The target is glutamate-ammonia-ligase adenylyltransferase from Pseudomonadota, possibly a single domain of the enzyme.

Target sequence: MPMPMPKLPKLAYWQWIVLVVILSLAADWILNRPDPRAREINAAIQAKASDRLNNYPYRFRAVRVNGDTAVLTTPRNVQVPAFRFIGVIHPEINVKNPNDPAFIAAETELGLVQSEVAAIAAAQPGIKLIQWELDKSWLASHGIEVQ

Starting minibinder: EPYLFYLTESQREFVRAVRGDPEARERFRRRFLRVAPRLSPSQRELFAKVLRGEADEAEIPRAMLRYEELPPELQ

Predicted complex (target, then binder):
Amino acid sequence: MPMPMPKLPKLAYWQWIVLVVILSLAADWILNRPDPRAREINAAIQAKASDRLNNYPYRFRAVRVNGDTAVLTTPRNVQVPAFRFIGVIHPEINVKNPNDPAFIAAETELGLVQSEVAAIAAAQPGIKLIQWELDKSWLASHGIEVQ
Amino acid sequence: EPYLFYLTESQREFVRAVRGDPEARERFRRRFLRVAPRLSPSQRELFAKVLRGEADEAEIPRAMLRYEELPPELQ
């Protein structure tokens, strides 16, 4: 006696469109939901930041944790060197002269705050490495388009 | 030195060169000579300072910014 095969439910054409839309929205939500471990790192940054970091005109933050690696935002990378960012936050500085004392001081401060944020994040449980992700939205809002 | 625990091996090698490790400096010198035409003037000056042994520990945060701005294939 053969076992009856279950039939797949038939869906109207518009029901298939709705299903695809729902699945696409669910996939987008899953891929973009906030990482709770990143929230813990950001709470630690807020709790432990020095006055230098707290007063710095760019807010470094964790966006996700991949295994043992915390991903933090940064306003600079290989495509957007630090002098472009420094030129935005300190338009009075001659960023074209790498020996200008004001530029050296600004670059040093950027290095110190970025190192401090990384040290706070790396001290969190389960974190062994820091990766930097370019903050494209901050740059775009300040007139720097990045591909 | 808490900022060193999270660094990549390439970044740790750079810090060793800043600190005077002679083998790290020699490997860094060979790489610097190969890539120097692609470096900015400020990157060349900083890296040359490292090779001359004139960079100090206080400059590591600033120097790391310049190192991190290199294309990944040069790190």

All structures and changes in binding described here came from computation, and none was measured.

## Design 1: Q43D

The replacement Q43D, in the binder's third helix, ranked better than the starting design. Neither glutamine nor aspartate made steady contact with the target, so the effect was probably indirect. The binder shifted, bringing its Ala58 against target Leu112 while its Leu65 left target Gly111. This design became the current lead.

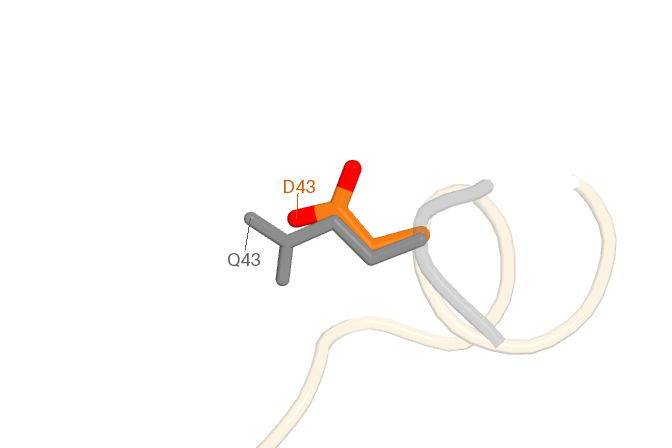
Q43D, with the old binder laid onto the new pose and no target residue near enough to draw; in the close-ups, old side chains are gray, new ones orange and target residues blue. The close-ups each come from a single predicted structure, whose polar contacts are dashed; the text follows the consensus of the predictions, so the two can differ.

## Design 2: R66S

With R66S, predicted affinity decreased sharply. Arg66, in the binder's fourth helix, had formed a salt bridge with target Glu107. Serine is uncharged and much shorter, and the variant could not be placed reliably on the target. The lost charge pair was the likely cause, and Arg66 stayed.

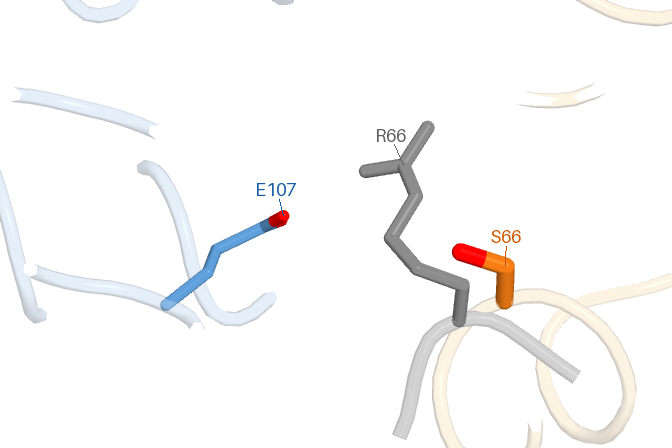
R66S beside target Glu107, with the variant laid onto the earlier design's pose.

## Design 3: R62E

R62E came out far behind in the prediction. One helical turn from Arg66, binder Arg62 had also paired with target Glu107, while lying against Ile104 and Thr108. Glutamate would put a negative charge beside that acid and offer less chain to cover its neighbors. No dependable binding mode emerged, and the replacement was dropped.

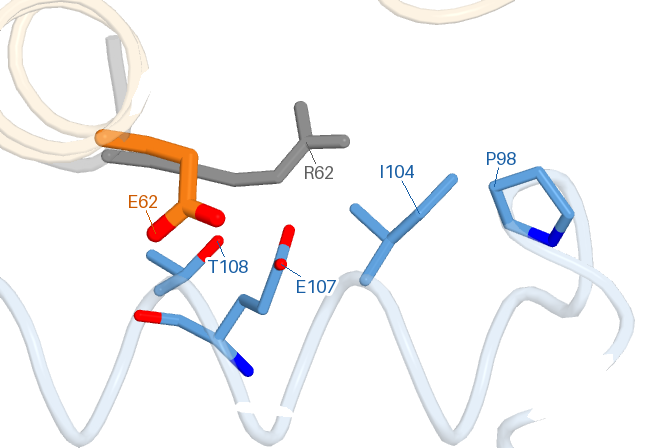
R62E with target Pro98, Ile104, Glu107 and Thr108, the variant laid onto the earlier design's pose.

## Design 4: L65M and E69Q

Together, L65M and E69Q in the fourth helix ranked worse than the current lead. Met65 kept leucine's contacts with target Arg76 and Leu110, reached Ala82 and Glu107, and added a backbone hydrogen bond to Arg76. Gln69 preserved glutamate's hydrogen bond to the backbone of target Ala82, but lost contact with Pro81 and traded the salt bridge with Arg76 for a hydrogen bond. Losing that charge may have outweighed methionine's extra contacts, although the two effects could not be separated. Neither replacement was kept.

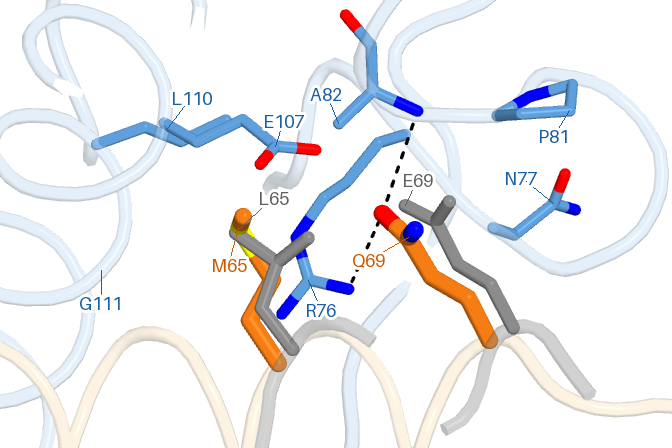
L65M and E69Q among target Arg76, Asn77, Pro81, Ala82, Glu107, Leu110 and Gly111.

## Design 5: L7S and P41R

The pair L7S and P41R was predicted to stabilize the complex. Position 7, in the binder's N-terminal loop, had no lasting target contact as leucine or serine. In the third helix, Pro41 had none either, whereas Arg41 grazed target Asn99, and neighboring Ser42 gained a backbone hydrogen bond to the same residue. Removing proline frees a backbone amide and could have let this segment settle against the target loop, but L7S may also have contributed. Both passed into the current lead.

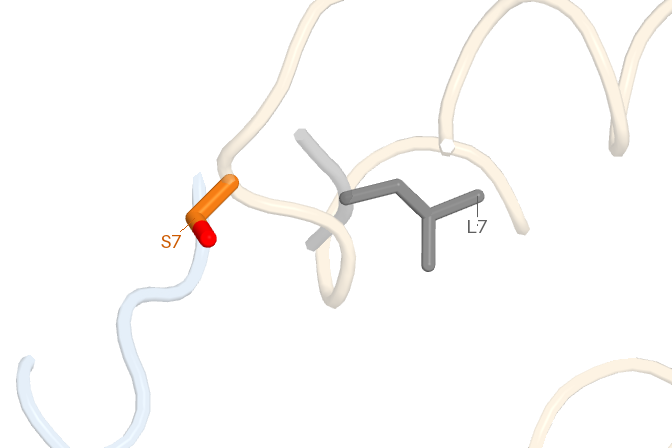
L7S, with the old binder laid onto the new pose and no target residue close enough to be shown.

## Design 6: R12Y

Predicted affinity increased with R12Y, in the binder's first helix. Arginine had only brushed target Leu129, and tyrosine made no steady target contact, so the local contacts did not explain the gain. Elsewhere, binder Ser40 came to rest against target Pro98, and Ser42 against Asn99, suggesting a closer fit along that loop. Tyr12 was carried forward.

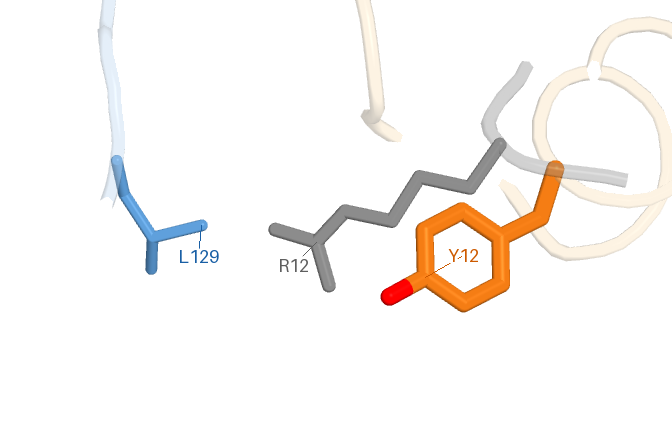
R12Y and target Leu129.

## Design 7: R41L and R62L

Combining R41L with R62L was predicted to destabilize the complex severely. Binder Arg41 had been lying against target Asn99, and Arg62 against Ile104, Glu107 and Thr108. With leucines at both positions, the binder's placement became uncertain. Leucine can cover a nonpolar surface but cannot reproduce Arg62's salt bridge with Glu107, a plausible explanation given R62E, though R41L may have shared the blame. Both arginines were retained.

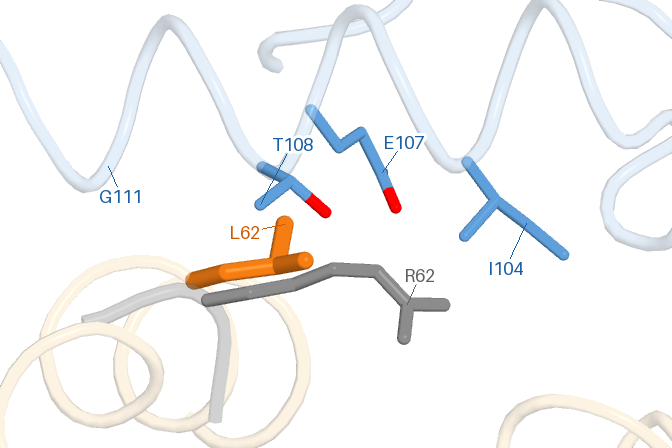
R62L near target Ile104, Glu107, Thr108 and Gly111, with the variant laid onto the earlier design's pose.

## Design 8: F5Y

F5Y, in the binder's N-terminal loop, came out ahead in the prediction. Phenylalanine had rested against target Gln114 and Trp132. Tyrosine gave up Gln114, stayed against Trp132 and formed a hydrogen bond to target Arg76, presumably through its added hydroxyl. Nearby, binder Tyr3 gained a backbone hydrogen bond to target Ser115 and contacts with Ala118 and Ala119. A ring with a polar tip apparently suited this site and helped seat the rest of the loop. The design became the current lead.

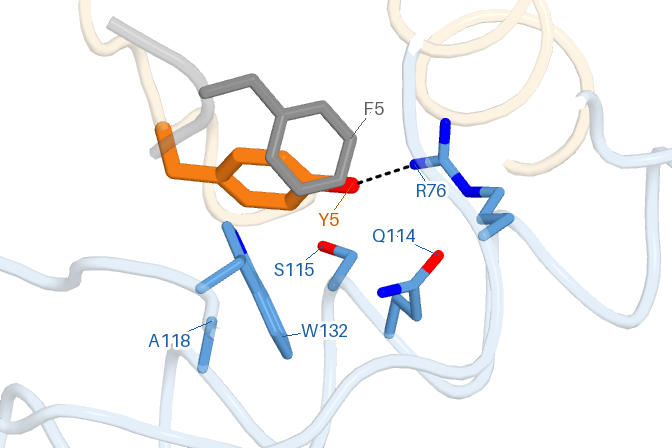
F5Y with target Arg76, Gln114, Ser115, Ala118 and Trp132.

## Design 9: E69H

E69H ranked far worse. In the current lead, binder Glu69 touched target Pro81 and hydrogen-bonded to the backbone of Ala82, while sitting near the like charge of Glu107. Histidine kept the Pro81 contact and the hydrogen bond, and binder Leu65 gained contact with Glu107. The losses lay farther away: binder Tyr5 lost its hydrogen bond to Arg76, Arg41 left Asn99, and Ser42 left Ile104. Histidine may have disturbed the seating of the whole binder, since its own contacts hardly explained so large a drop. Glu69 stayed.

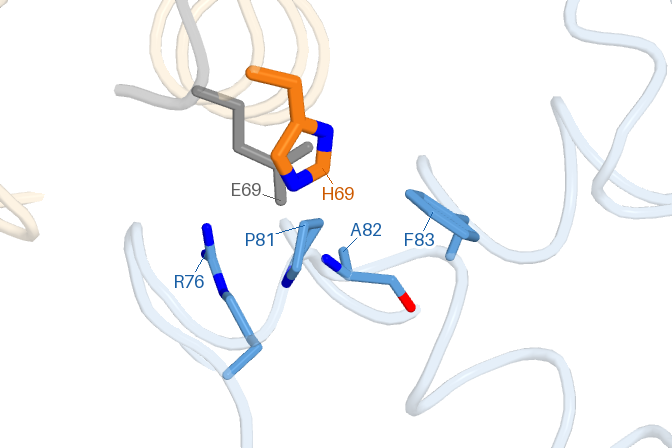
E69H beside target Arg76, Pro81, Ala82 and Phe83.

## Design 10: Y5Q

Predicted affinity decreased steeply with Y5Q. Glutamine still touched target Trp132 but lacked tyrosine's hydrogen bond to Arg76. The binder moved, and its Tyr3 lost its hold on target Ser115, Ala118 and Ala119. A flexible amide was probably a poor substitute for a rigid ring in positioning this loop, and the replacement was discarded.

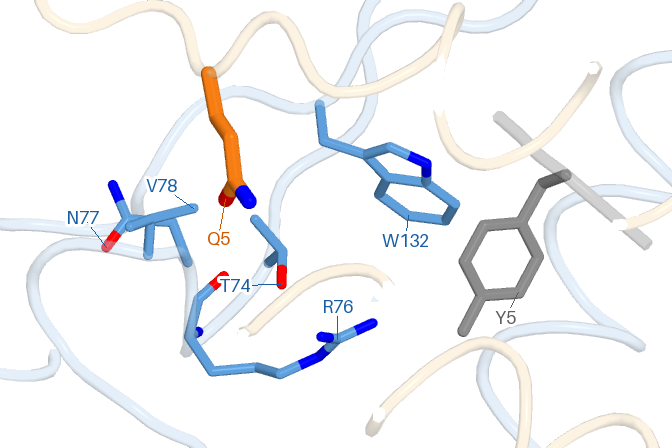
Y5Q with target Thr74, Arg76, Asn77, Val78 and Trp132, the old binder laid onto the new pose.

## Design 11: E69M

E69M left the design far behind the current lead in the prediction, with no reliably modelled binding mode. Methionine would remove the like charge near target Glu107, but it is a poor partner for the Ala82 backbone that glutamate had hydrogen-bonded. Since histidine had kept that bond and also fared badly, glutamate's charge or shape probably mattered as well. The lead was unchanged.

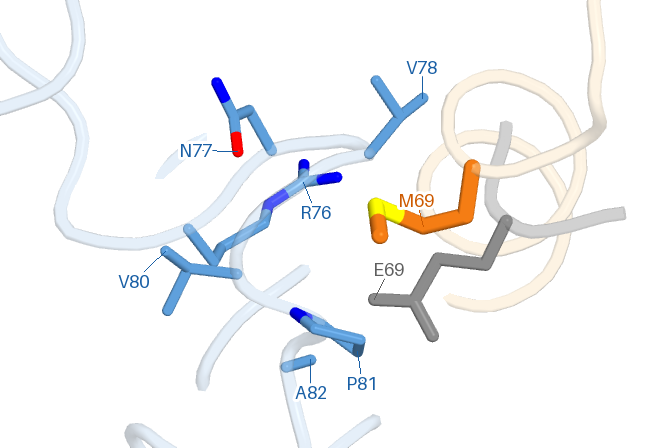
E69M among target Arg76, Asn77, Val78, Val80, Pro81 and Ala82.

## Design 12: Y3K

The loop replacement Y3K was predicted to destabilize the complex greatly. Binder Tyr3 had covered a nonpolar patch formed by target Ala118, Ala119, Ala122 and Ile130, besides making its backbone hydrogen bond to Ser115. Lysine, charged and flexible, found no steady contact. The pose shifted, and binder Tyr5 lost both Arg76 and Trp132, suggesting that the two tyrosines held each other in place. Tyr3 was retained.

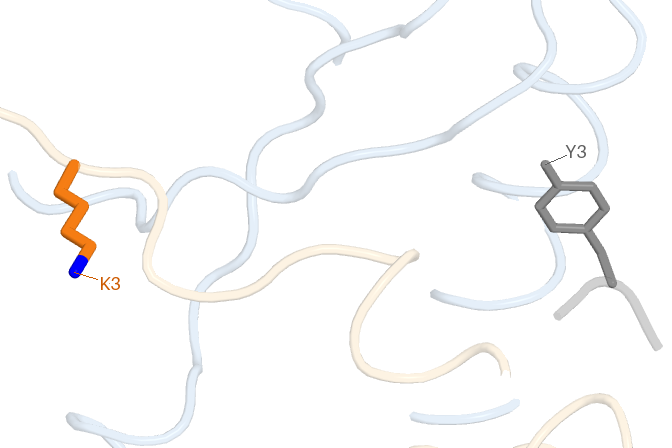
Y3K, with the old binder laid onto the new pose and no target residue within drawing distance.

## Design 13: Y5E

Y5E ranked much worse than the current lead. Although glutamate could in principle pair with target Arg76, it kept neither that contact nor tyrosine's contact with Trp132. Instead, its backbone hydrogen-bonded to the backbone of target Ile130 in a shifted pose, and binder Tyr3 came away from Ser115, Ala118 and Ala119. Charge apparently could not stand in for the ring, and Tyr5 remained.

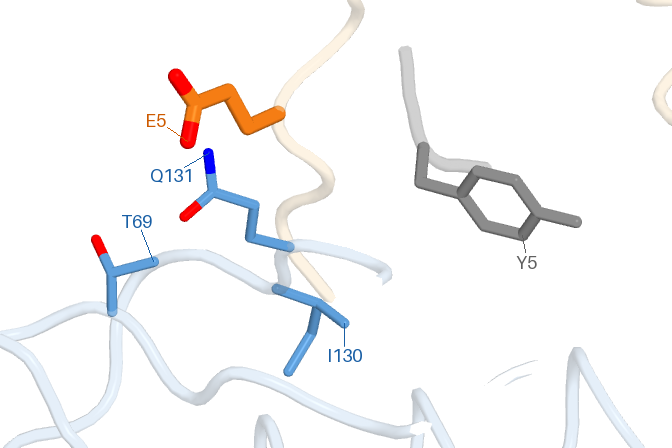
Y5E near target Thr69, Ile130 and Gln131, with the old binder laid onto the new pose.

## Design 14: R62Y and E69L

With R62Y and E69L together, predicted affinity decreased markedly. Tyrosine could not supply binder Arg62's salt bridge to target Glu107, and leucine's side chain could not supply Glu69's hydrogen bond to the Ala82 backbone. The complex could no longer be modelled with confidence. Either replacement might have been enough, given the earlier results at these positions, and both were set aside.

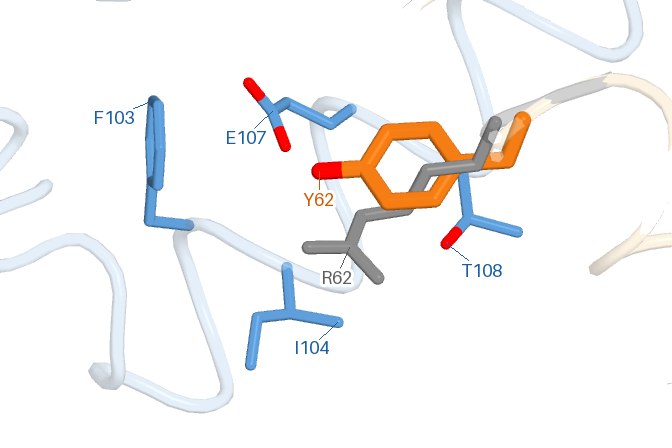
R62Y with target Phe103, Ile104, Glu107 and Thr108, the variant laid onto the earlier design's pose.

## Design 15: Y5N

Y5N came out a long way behind in the prediction. Asparagine hydrogen-bonded to target Arg76, as tyrosine had, but it lost Trp132 and the binder adopted a different pose. The hydrogen bond alone was thus insufficient. Taken with the glutamine and glutamate variants, this suggested that the aromatic ring was the basic requirement and the hydroxyl a useful addition. Tyr5 stayed.

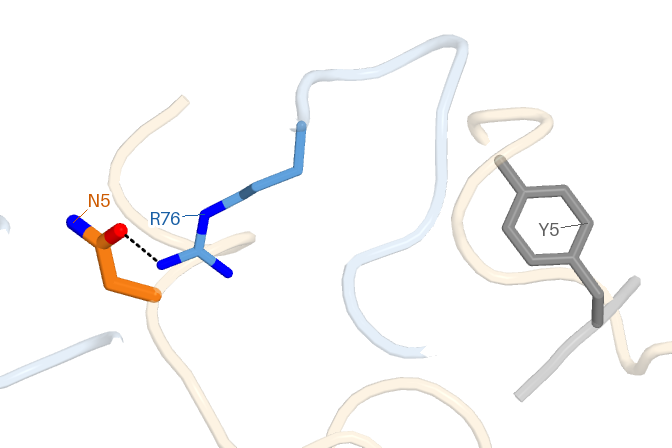
Y5N and target Arg76, with the old binder laid onto the new pose.

## Design 16: S42G and E69A

The combination of S42G and E69A ranked far worse. Binder Ser42 had hydrogen-bonded to the backbone of target Pro98 and, through its own backbone, to Asn99, while touching Ile104. Glycine merely skimmed Asn99. Ala69 only grazed target Pro81 and lost the hydrogen bond to Ala82.

In the shifted pose, binder Leu65 and Arg66 gained close contact with target Glu107, and Glu68 with Asn77. However, Tyr3 lost its bond to Ser115, and Tyr5 left Arg76 and Trp132. Trimming both side chains probably loosened the whole interface, though their shares of the loss were unknown. Neither replacement was adopted.

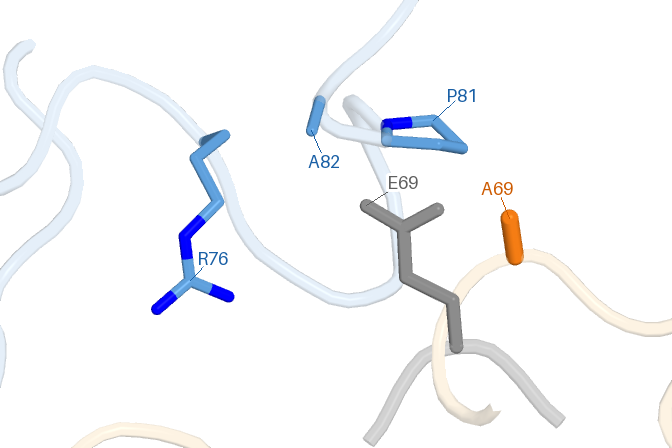
E69A beside target Arg76, Pro81 and Ala82.

## Design 17: L65F

L65F was predicted to destabilize the complex substantially. Binder Leu65 had fitted between target Arg76, Ala82 and Leu110, and with phenylalanine no trustworthy pose was found. Flexible methionine had been accommodated here, albeit in a design that ranked worse, so the rigid, bulkier ring may simply have been too much for the space. Leu65 was kept.

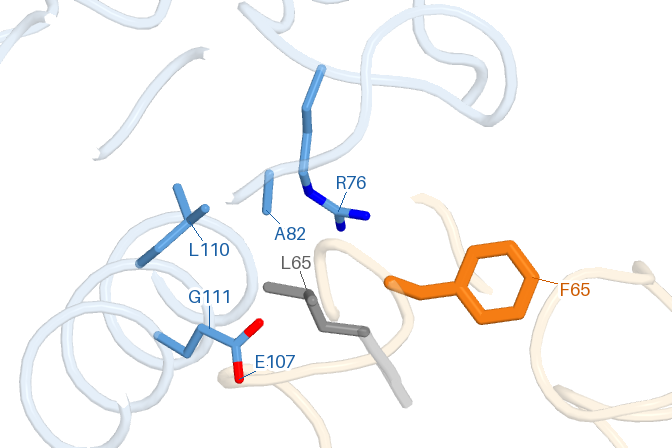
L65F among target Arg76, Ala82, Glu107, Leu110 and Gly111, with the variant laid onto the earlier design's pose.

## What the predictions favor

The best design overall was design 8, carrying F5Y, L7S, R12Y, P41R and Q43D. It ranked far better than the starting minibinder, and its interface was predicted with confidence.

Final sequence: EPYLYYSTESQYEFVRAVRGDPEARERFRRRFLRVAPRLSRSDRELFAKVLRGEADEAEIPRAMLRYEELPPELQ

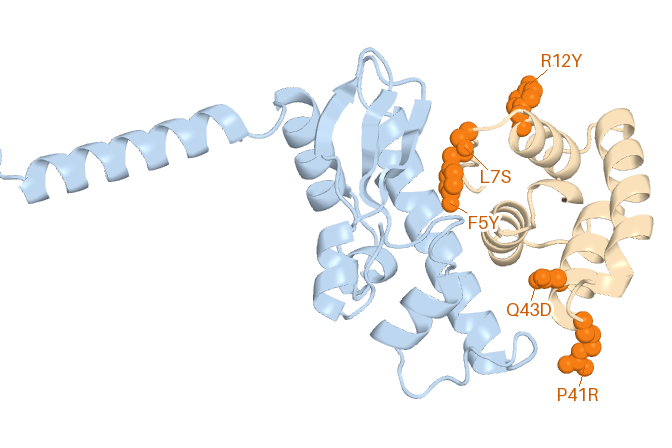
The whole final complex, with the target pale blue, the binder pale orange and the side chains that differ from the start as orange spheres.

Along the binder's fourth helix, the predictions favored arginines at 62 and 66 facing target Glu107, leucine at 65 against Leu110, and glutamate at 69 reaching the Ala82 backbone. Binder Glu68 paired with target Arg76, and Ala58 and Pro61 lay against Leu112, although these positions were never varied.

In the N-terminal loop, they favored tyrosine at 3 over the target's alanine-rich patch and Ile130, and tyrosine at 5 spanning Trp132 and Arg76. Binder Ser40, Arg41 and Ser42 met the target's Pro98–Asn99 loop, where the small, hydrogen-bonding Ser42 appeared well suited, though it was never tested alone. Asp43 and Tyr12 helped without steady contacts of their own.

The predictions argued against removing positive charge opposite target Glu107, putting nonaromatic polar residues at binder positions 3 or 5, or placing a bulky ring at 65. Every design that replaced Glu69 also fell behind, even when the new side chain kept its hydrogen bond.